# Mutating a minibinder against HypA, round by round

The target was the hydrogenase maturation factor HypA from Bacillota.

Target sequence: MHEIDITQHILKDVIKIAESKNAKKVTEIRLVLGPFSGFVPECIQMYMDLLAKDTICHGVQIKVKEIPLKVYCNQCHKEALIDRKHIECPFCHSIDLKRLSGNECLIESIEVE

Starting binder sequence: GIIDLANRGGAGFYPFTEREVARNLRARLEELLERAESEEQRRRIERLLEILEFLEEILEEIDEDNPYVMRWLMQIINIIREQ

All structures here were predicted, and every change in binding was computed from them rather than measured.

## Round 1: D4I/L5Q/F16W/E31D

In the binder's first strand, Asp4 grazed target Glu108 and Ser109, while Leu5 lay against target Ile17 and Ile107 and paired with the Glu108 backbone. Phe16, in the second strand, touched target Met1, Ile6, Ser37, Phe39 and Glu104. Glu31, in the first helix, had no lasting partner.

The combination scored above the starting design and became the parent. The first strand shifted register: Ile4 took over binder Ile3's place against target Lys21, Ile110 and Val112, leaving Gln5 mostly clear of the interface. Trp16 added a hydrogen bond to the target Ser37 backbone, and Asp31 remained unengaged. Either the shift or the larger ring could have helped, but no mutation was isolated.

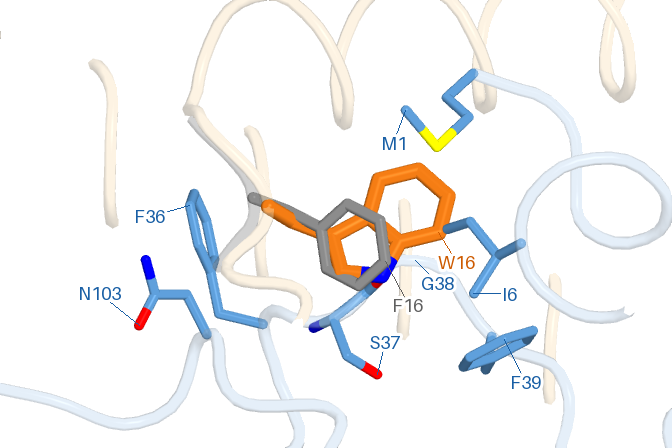
F16W near target Ile6, Ser37, Phe39 and Asn103, with the old side chain in gray, the new one in orange and target residues in blue. Each close-up shows one of several predicted models, with close polar atoms joined by dashes; the text counts only contacts that most of the models share.

## Round 2: N78Y

Asn78, in the binder's third helix, hydrogen-bonded to the backbone and side chain of target Arg84 and touched Lys85. With tyrosine there, the design scored below the parent and was dropped. It could not be placed reliably on the target, perhaps because a bulky ring cannot reproduce a small amide's close polar contacts.

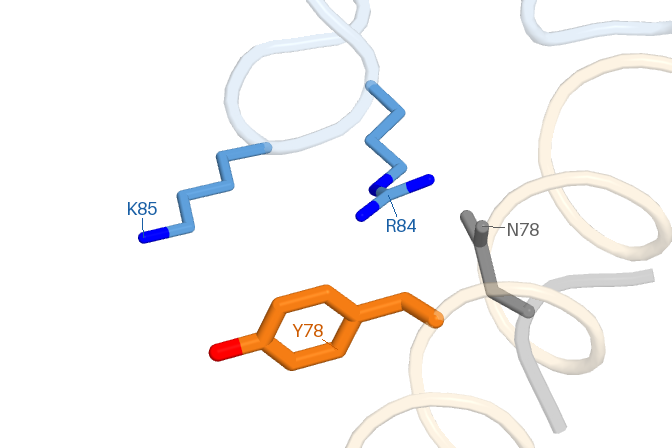
N78Y beside target Arg84 and Lys85.

## Round 3: N78H

The same asparagine, bonded to target Arg84, was changed to histidine. This variant also scored below the parent, so Asn78 stayed. His78 touched target Lys85 but made no hydrogen bonds to Arg84, and the salt bridge from binder Arg28 to target Glu3 disappeared. Both replacements suggested that this target loop suits asparagine's size and bonding geometry.

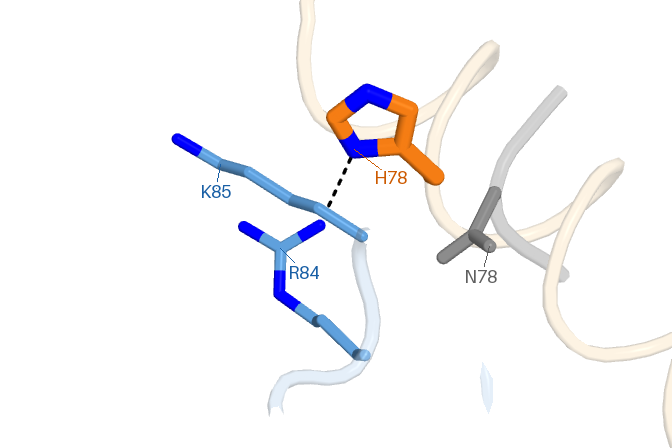
N78H with target Arg84 and Lys85.

## Round 4: F13R

Phe13, in the binder's second strand, rested on target Glu104 and Leu106. Arginine scored above the parent and was carried forward. It kept the Leu106 contact, and neighboring binder Tyr14 gained one with target Ile107. A positive charge near acidic Glu104 may have helped, although no salt bridge appeared.

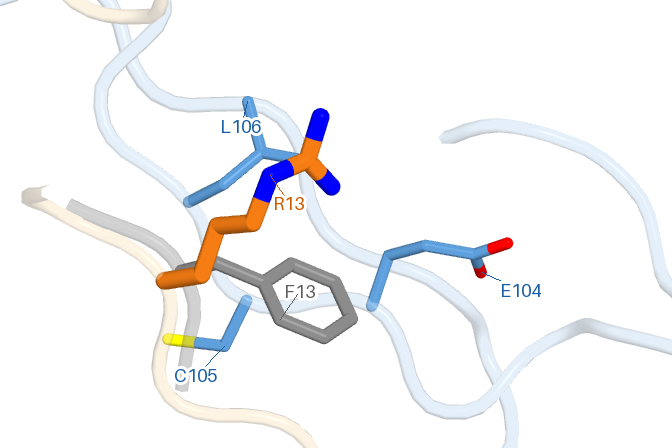
F13R opposite target Glu104, Cys105 and Leu106.

## Round 5: R28Y

From the binder's first helix, Arg28 formed a salt bridge with target Glu3 and touched Val40. The tyrosine variant scored far below the parent and was discarded. Tyr28 reached target Val40 and Cys43 but could not replace the charge pair. Backbone bonds from binder Gly12 and Tyr14 to target Ile107 and Cys105 also vanished, so the cost probably extended to strand pairing.

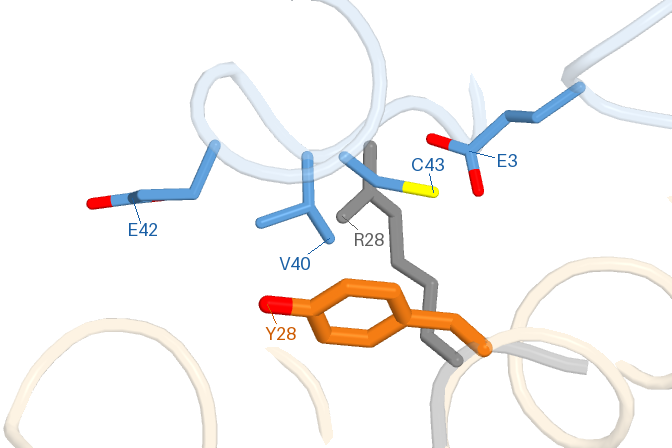
R28Y near target Glu3, Val40, Glu42 and Cys43, with the old binder laid onto the new pose.

## Round 6: A6S/R13Y/P67D/I77L

Binder loop residue Ala6 touched target Ile107 and paired with the Glu108 backbone, while Arg13 lay on target Leu106. In the third helix, Pro67 met target Asp96 and Leu97, and Ile77 met target Phe36.

Together the mutations scored far below the parent, and none was kept. No dependable binding geometry emerged. Placing aspartate beside target Asp96 might have caused repulsion, but the other changes could equally have been responsible.

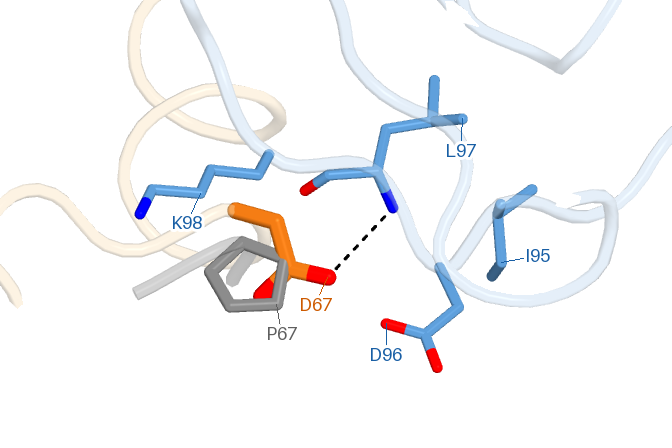
P67D beside target Ile95, Asp96, Leu97 and Lys98.

## Round 7: E18K

Glu18, in the binder's first helix, leaned on target Phe36 and formed a salt bridge with Arg99. Lysine scored far below the parent, which kept its glutamate. The modelled placement became uncertain, plausibly because an attraction to Arg99 had turned into a repulsion.

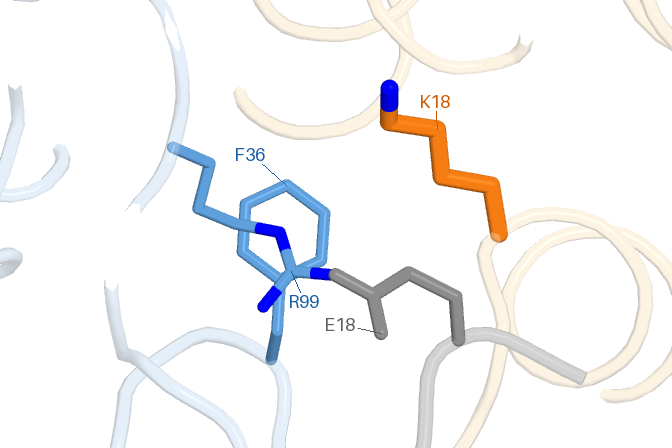
E18K with target Phe36 and Arg99.

## Round 8: P15E

Pro15, in the binder's second strand, only skimmed target Asn103 and Cys105. The glutamate variant scored above the parent and replaced it. Glu15 lay against target Glu104, and binder Trp16 gained packing along target Asn103, Glu104 and Cys105. Since glutamates do not attract each other, the likelier benefit was removing proline, whose ring restricts the backbone and fits poorly in strands.

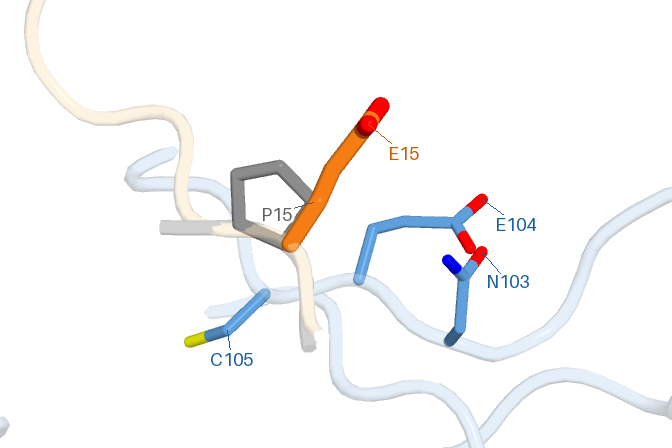
P15E alongside target Asn103, Glu104 and Cys105.

## Round 9: G1L/I4L/Y14R/W16T

The binder's Gly1 backbone bonded to target Glu111, and Ile4 sat against target Lys21, Ile110 and Val112. Tyr14 nestled among target Ile6, His9, Ile10, Cys105 and Ile107 and hydrogen-bonded to Asp13. Trp16 covered target Ile6, Ser37, Phe39 and Asn103 through Cys105.

This set scored far below the parent and was rejected. The prediction gave no trustworthy complex. Losing both aromatic rings from a largely nonpolar surface seemed the likeliest cause, though neither was tested alone.

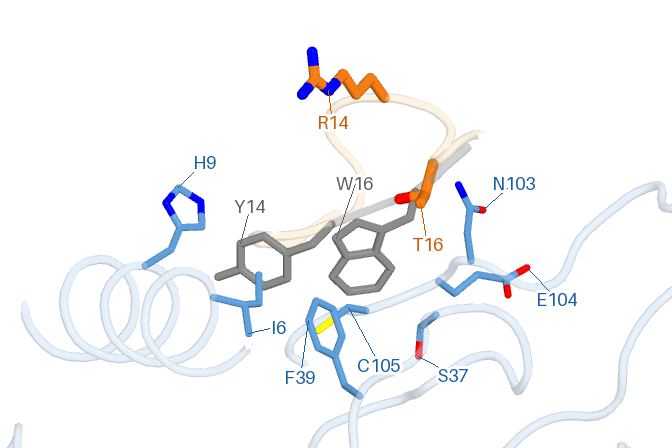
W16T and Y14R near target Ile6, His9, Phe39 and Cys105.

## Round 10: A27S

Ala27, in the binder's first helix, brushed target His2. Serine scored about level with the parent and was not adopted. It made only glancing contact with target Met1 and His2, so its hydroxyl apparently found little to do at this edge.

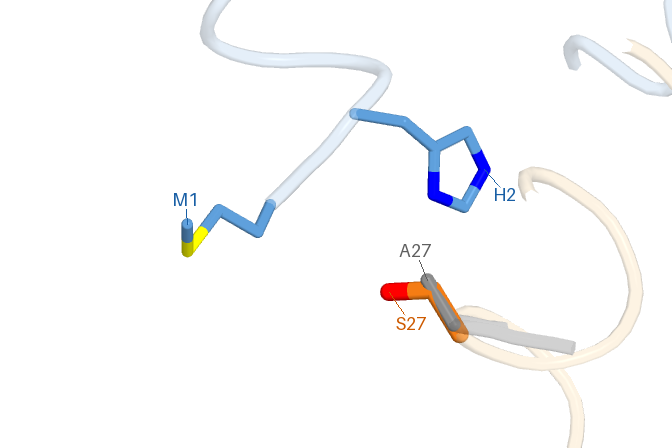
A27S next to target Met1 and His2.

## Round 11: P67V

Pro67, in the binder's third helix, touched target Asp96. The score was essentially unchanged with valine, and proline stayed. Val67 contacted target Leu97 instead, while binder Met70 lost its contact with that residue, which may have amounted to an even trade.

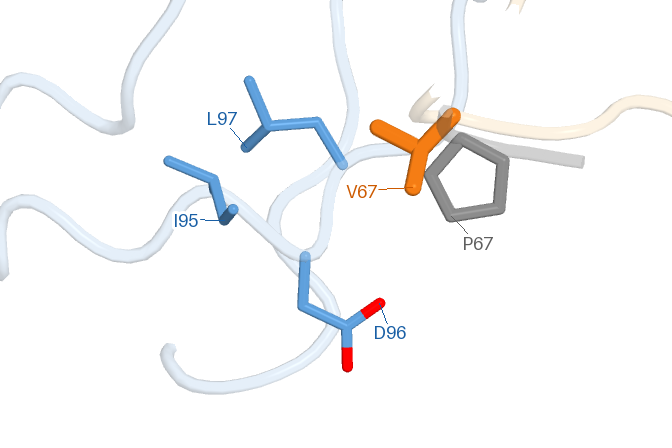
P67V near target Ile95, Asp96 and Leu97.

## Round 12: Q5E/E18K/Y68R/E82R

Binder Gln5 grazed target Glu108 and Ser109, and Glu18 held its salt bridge to target Arg99. In the third helix, Tyr68 rested on target Ile95, and Glu82 just reached target Lys85.

The variant scored below the parent and was set aside. Lys18 still touched target Phe36 but lost the bridge, Glu5 stayed peripheral, and Arg68 and Arg82 found no stable partners. Losing the Arg99 and Ile95 interactions probably contributed. The contacts did not explain why the drop was smaller than with E18K alone on an earlier parent.

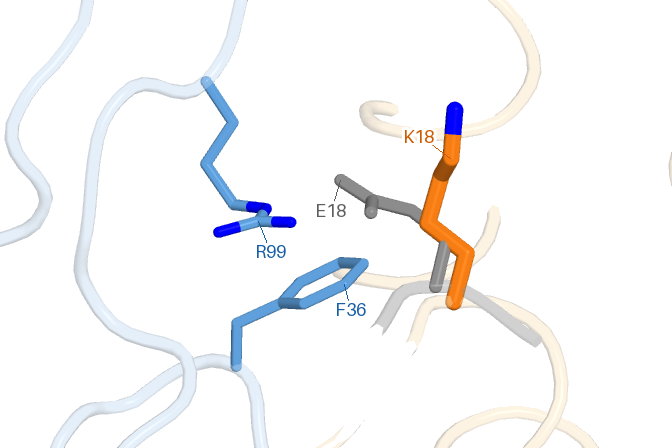
E18K facing target Phe36 and Arg99.

## Round 13: R81Q

Arg81, in the binder's third helix, formed a salt bridge with target Glu66 but also sat close to positively charged target Arg84. Glutamine scored on a par with the parent, so arginine remained. Gln81 hydrogen-bonded to Arg84 and to the backbone of target Gly38 and Phe39. These bonds and the relief of repulsion may have offset the missing bridge.

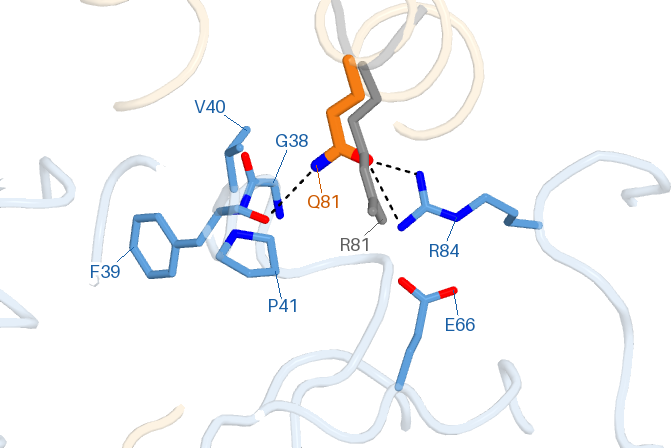
R81Q among target Gly38, Phe39, Glu66 and Arg84.

## Round 14: A6T

Ala6, in the loop after the binder's first strand, touched target Ile107 and paired with the Glu108 backbone. Threonine made no real difference to the score and was not kept. It preserved the pairing, reached target Ile17 and added hydrogen bonds to the Ile107 and Glu108 backbone. Those bonds perhaps only repaid the cost of taking a hydroxyl out of water.

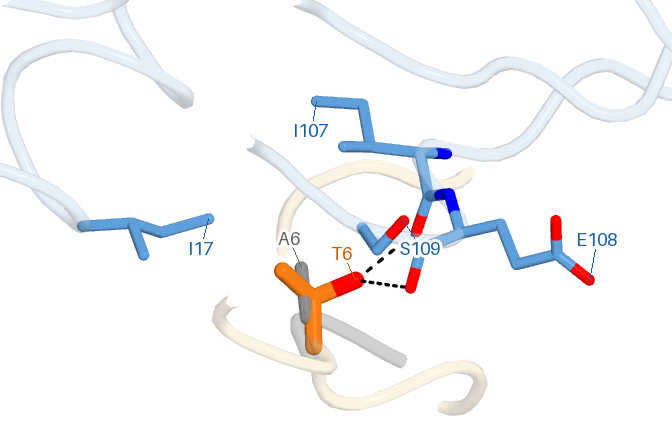
A6T near target Ile17, Ile107, Glu108 and Ser109.

## Round 15: I77H

Ile77, in the binder's third helix, contacted target Phe36 and Gly38. Histidine scored above the parent and was retained. His77 itself touched only Gly38, but the binder's first helix gained contacts: Asn24 and Leu25 with target Gly38, and Ala27 with target His2. The benefit may therefore have been indirect, with the flat ring letting that helix settle closer.

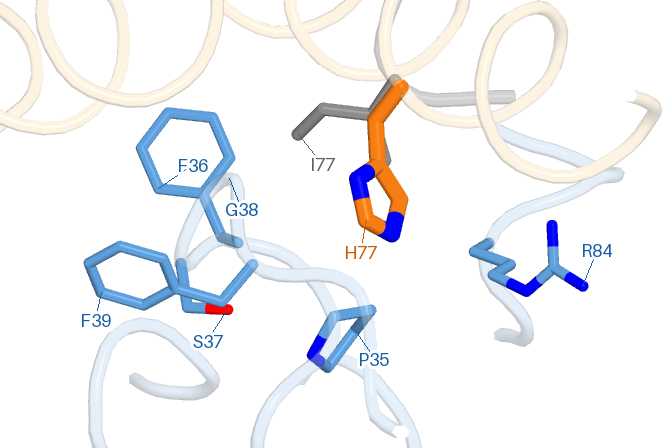
I77H beside target Phe36, Ser37, Gly38 and Arg84.

## Round 16: I4D/E18Q/D31E/H77I

Binder Ile4 lay against target Lys21, Ile110 and Val112, and Glu18 paired with target Arg99. Asp31 by now hydrogen-bonded to target His2, and His77 touched target Gly38.

The result scored far below the parent and went no further. The first strand slipped back to its original register, leaving Asp4 at the margin. Gln18 lacked the salt bridge, Glu31 lost target His2, and Ile77 regained target Phe36. Several losses probably added up, but their shares could not be separated.

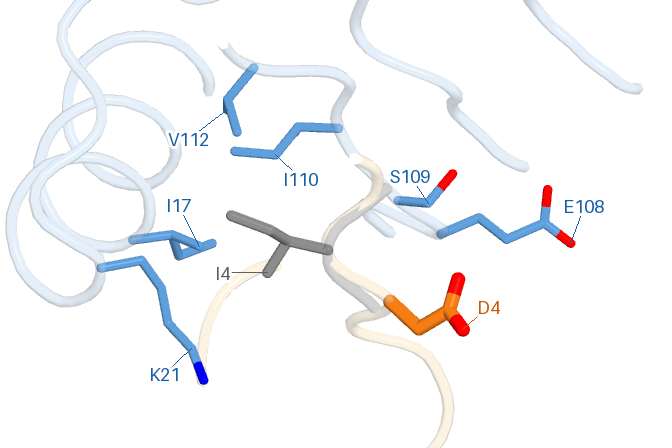
I4D near target Lys21, Glu108, Ser109, Ile110 and Val112.

## Round 17: L73E

Leu73, in the binder's third helix, pressed against target Phe36. Glutamate scored far below the parent, and leucine stayed. Glu73 still touched the ring, while binder Met74 lost contact with target Arg84. With so little rearrangement, the likely penalty was burying an unpaired charge against a hydrophobic side chain.

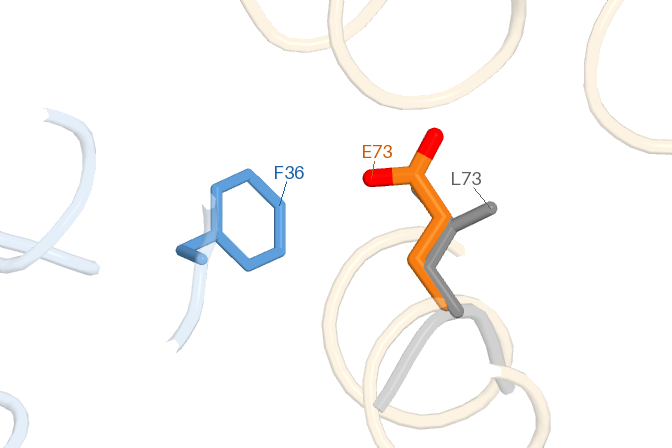
L73E against target Phe36.

## Round 18: I2W

Ile2, in the binder's first strand, touched target Val112 and paired with its backbone. Tryptophan scored roughly the same as the parent and was passed over. It kept both interactions, suggesting that backbone pairing mattered more here than side-chain size.

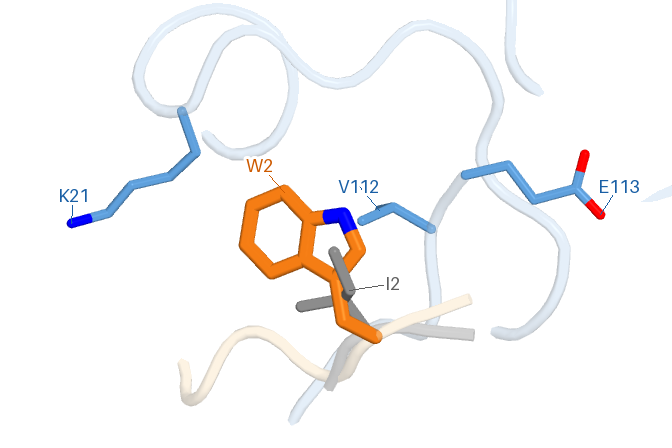
I2W near target Lys21, Val112 and Glu113.

## Round 19: E18M

Binder Glu18, which touched target Phe36 and formed the bridge to Arg99, was changed to methionine. The design scored far below the parent and was not retained. Met18 touched both target residues but offered no charge, and binder Asn24 moved from target Met1 to His2. Consistent with the lysine and glutamine variants, packing apparently could not replace the salt bridge.

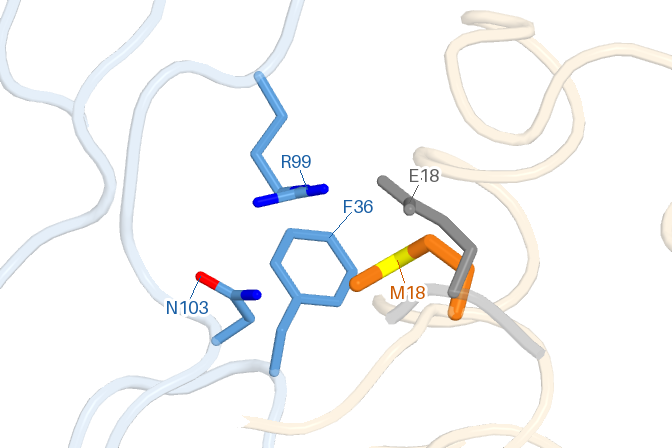
E18M with target Phe36, Arg99 and Asn103.

## The final design: D4I/L5Q/F13R/P15E/F16W/E31D/I77H

The best design emerged in round 15 and also carried the mutations from rounds 1, 4 and 8. It scored far above the start, with a confidently predicted interface.

Final binder sequence: GIIIQANRGGAGRYEWTEREVARNLRARLEDLLERAESEEQRRRIERLLEILEFLEEILEEIDEDNPYVMRWLMQIHNIIREQ

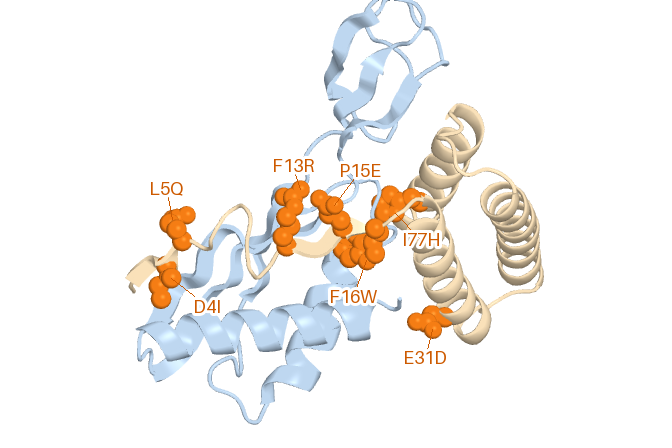
The whole final complex, with the target in pale blue, the binder in pale orange and side chains that differ from the start as orange spheres.

## What the predictions favored against HypA

The predictions favored backbone pairing along the target's Asn103 to Val112 stretch, supported by nonpolar side chains. Binder Ile4 met target Ile110 and Val112, while aromatic Tyr14 and Trp16 covered the surface around target Ile6 and Cys105, although these positions were only changed in groups. Single mutations supported arginine over phenylalanine at binder position 13 and glutamate over proline at 15.

Around target Phe36, the preferred surface was hydrophobic, supplied by binder Val21, Met70, Leu73 and Met74, with histidine at 77 beside target Gly38. Predicted binding also benefited from specific polar partners: an acid at binder 18 for target Arg99, arginine at 28 for target Glu3, and asparagine at 78 for target Arg84.

The changes to avoid were removing either of those salt bridges, putting an acid at 73, placing a ring at 78 and, probably, stripping the aromatics from 14 and 16. Binder positions 2, 6, 27, 67 and 81 tolerated the single mutations tried, and extra hydrogen bonds at 6 and 81 did not improve predicted binding.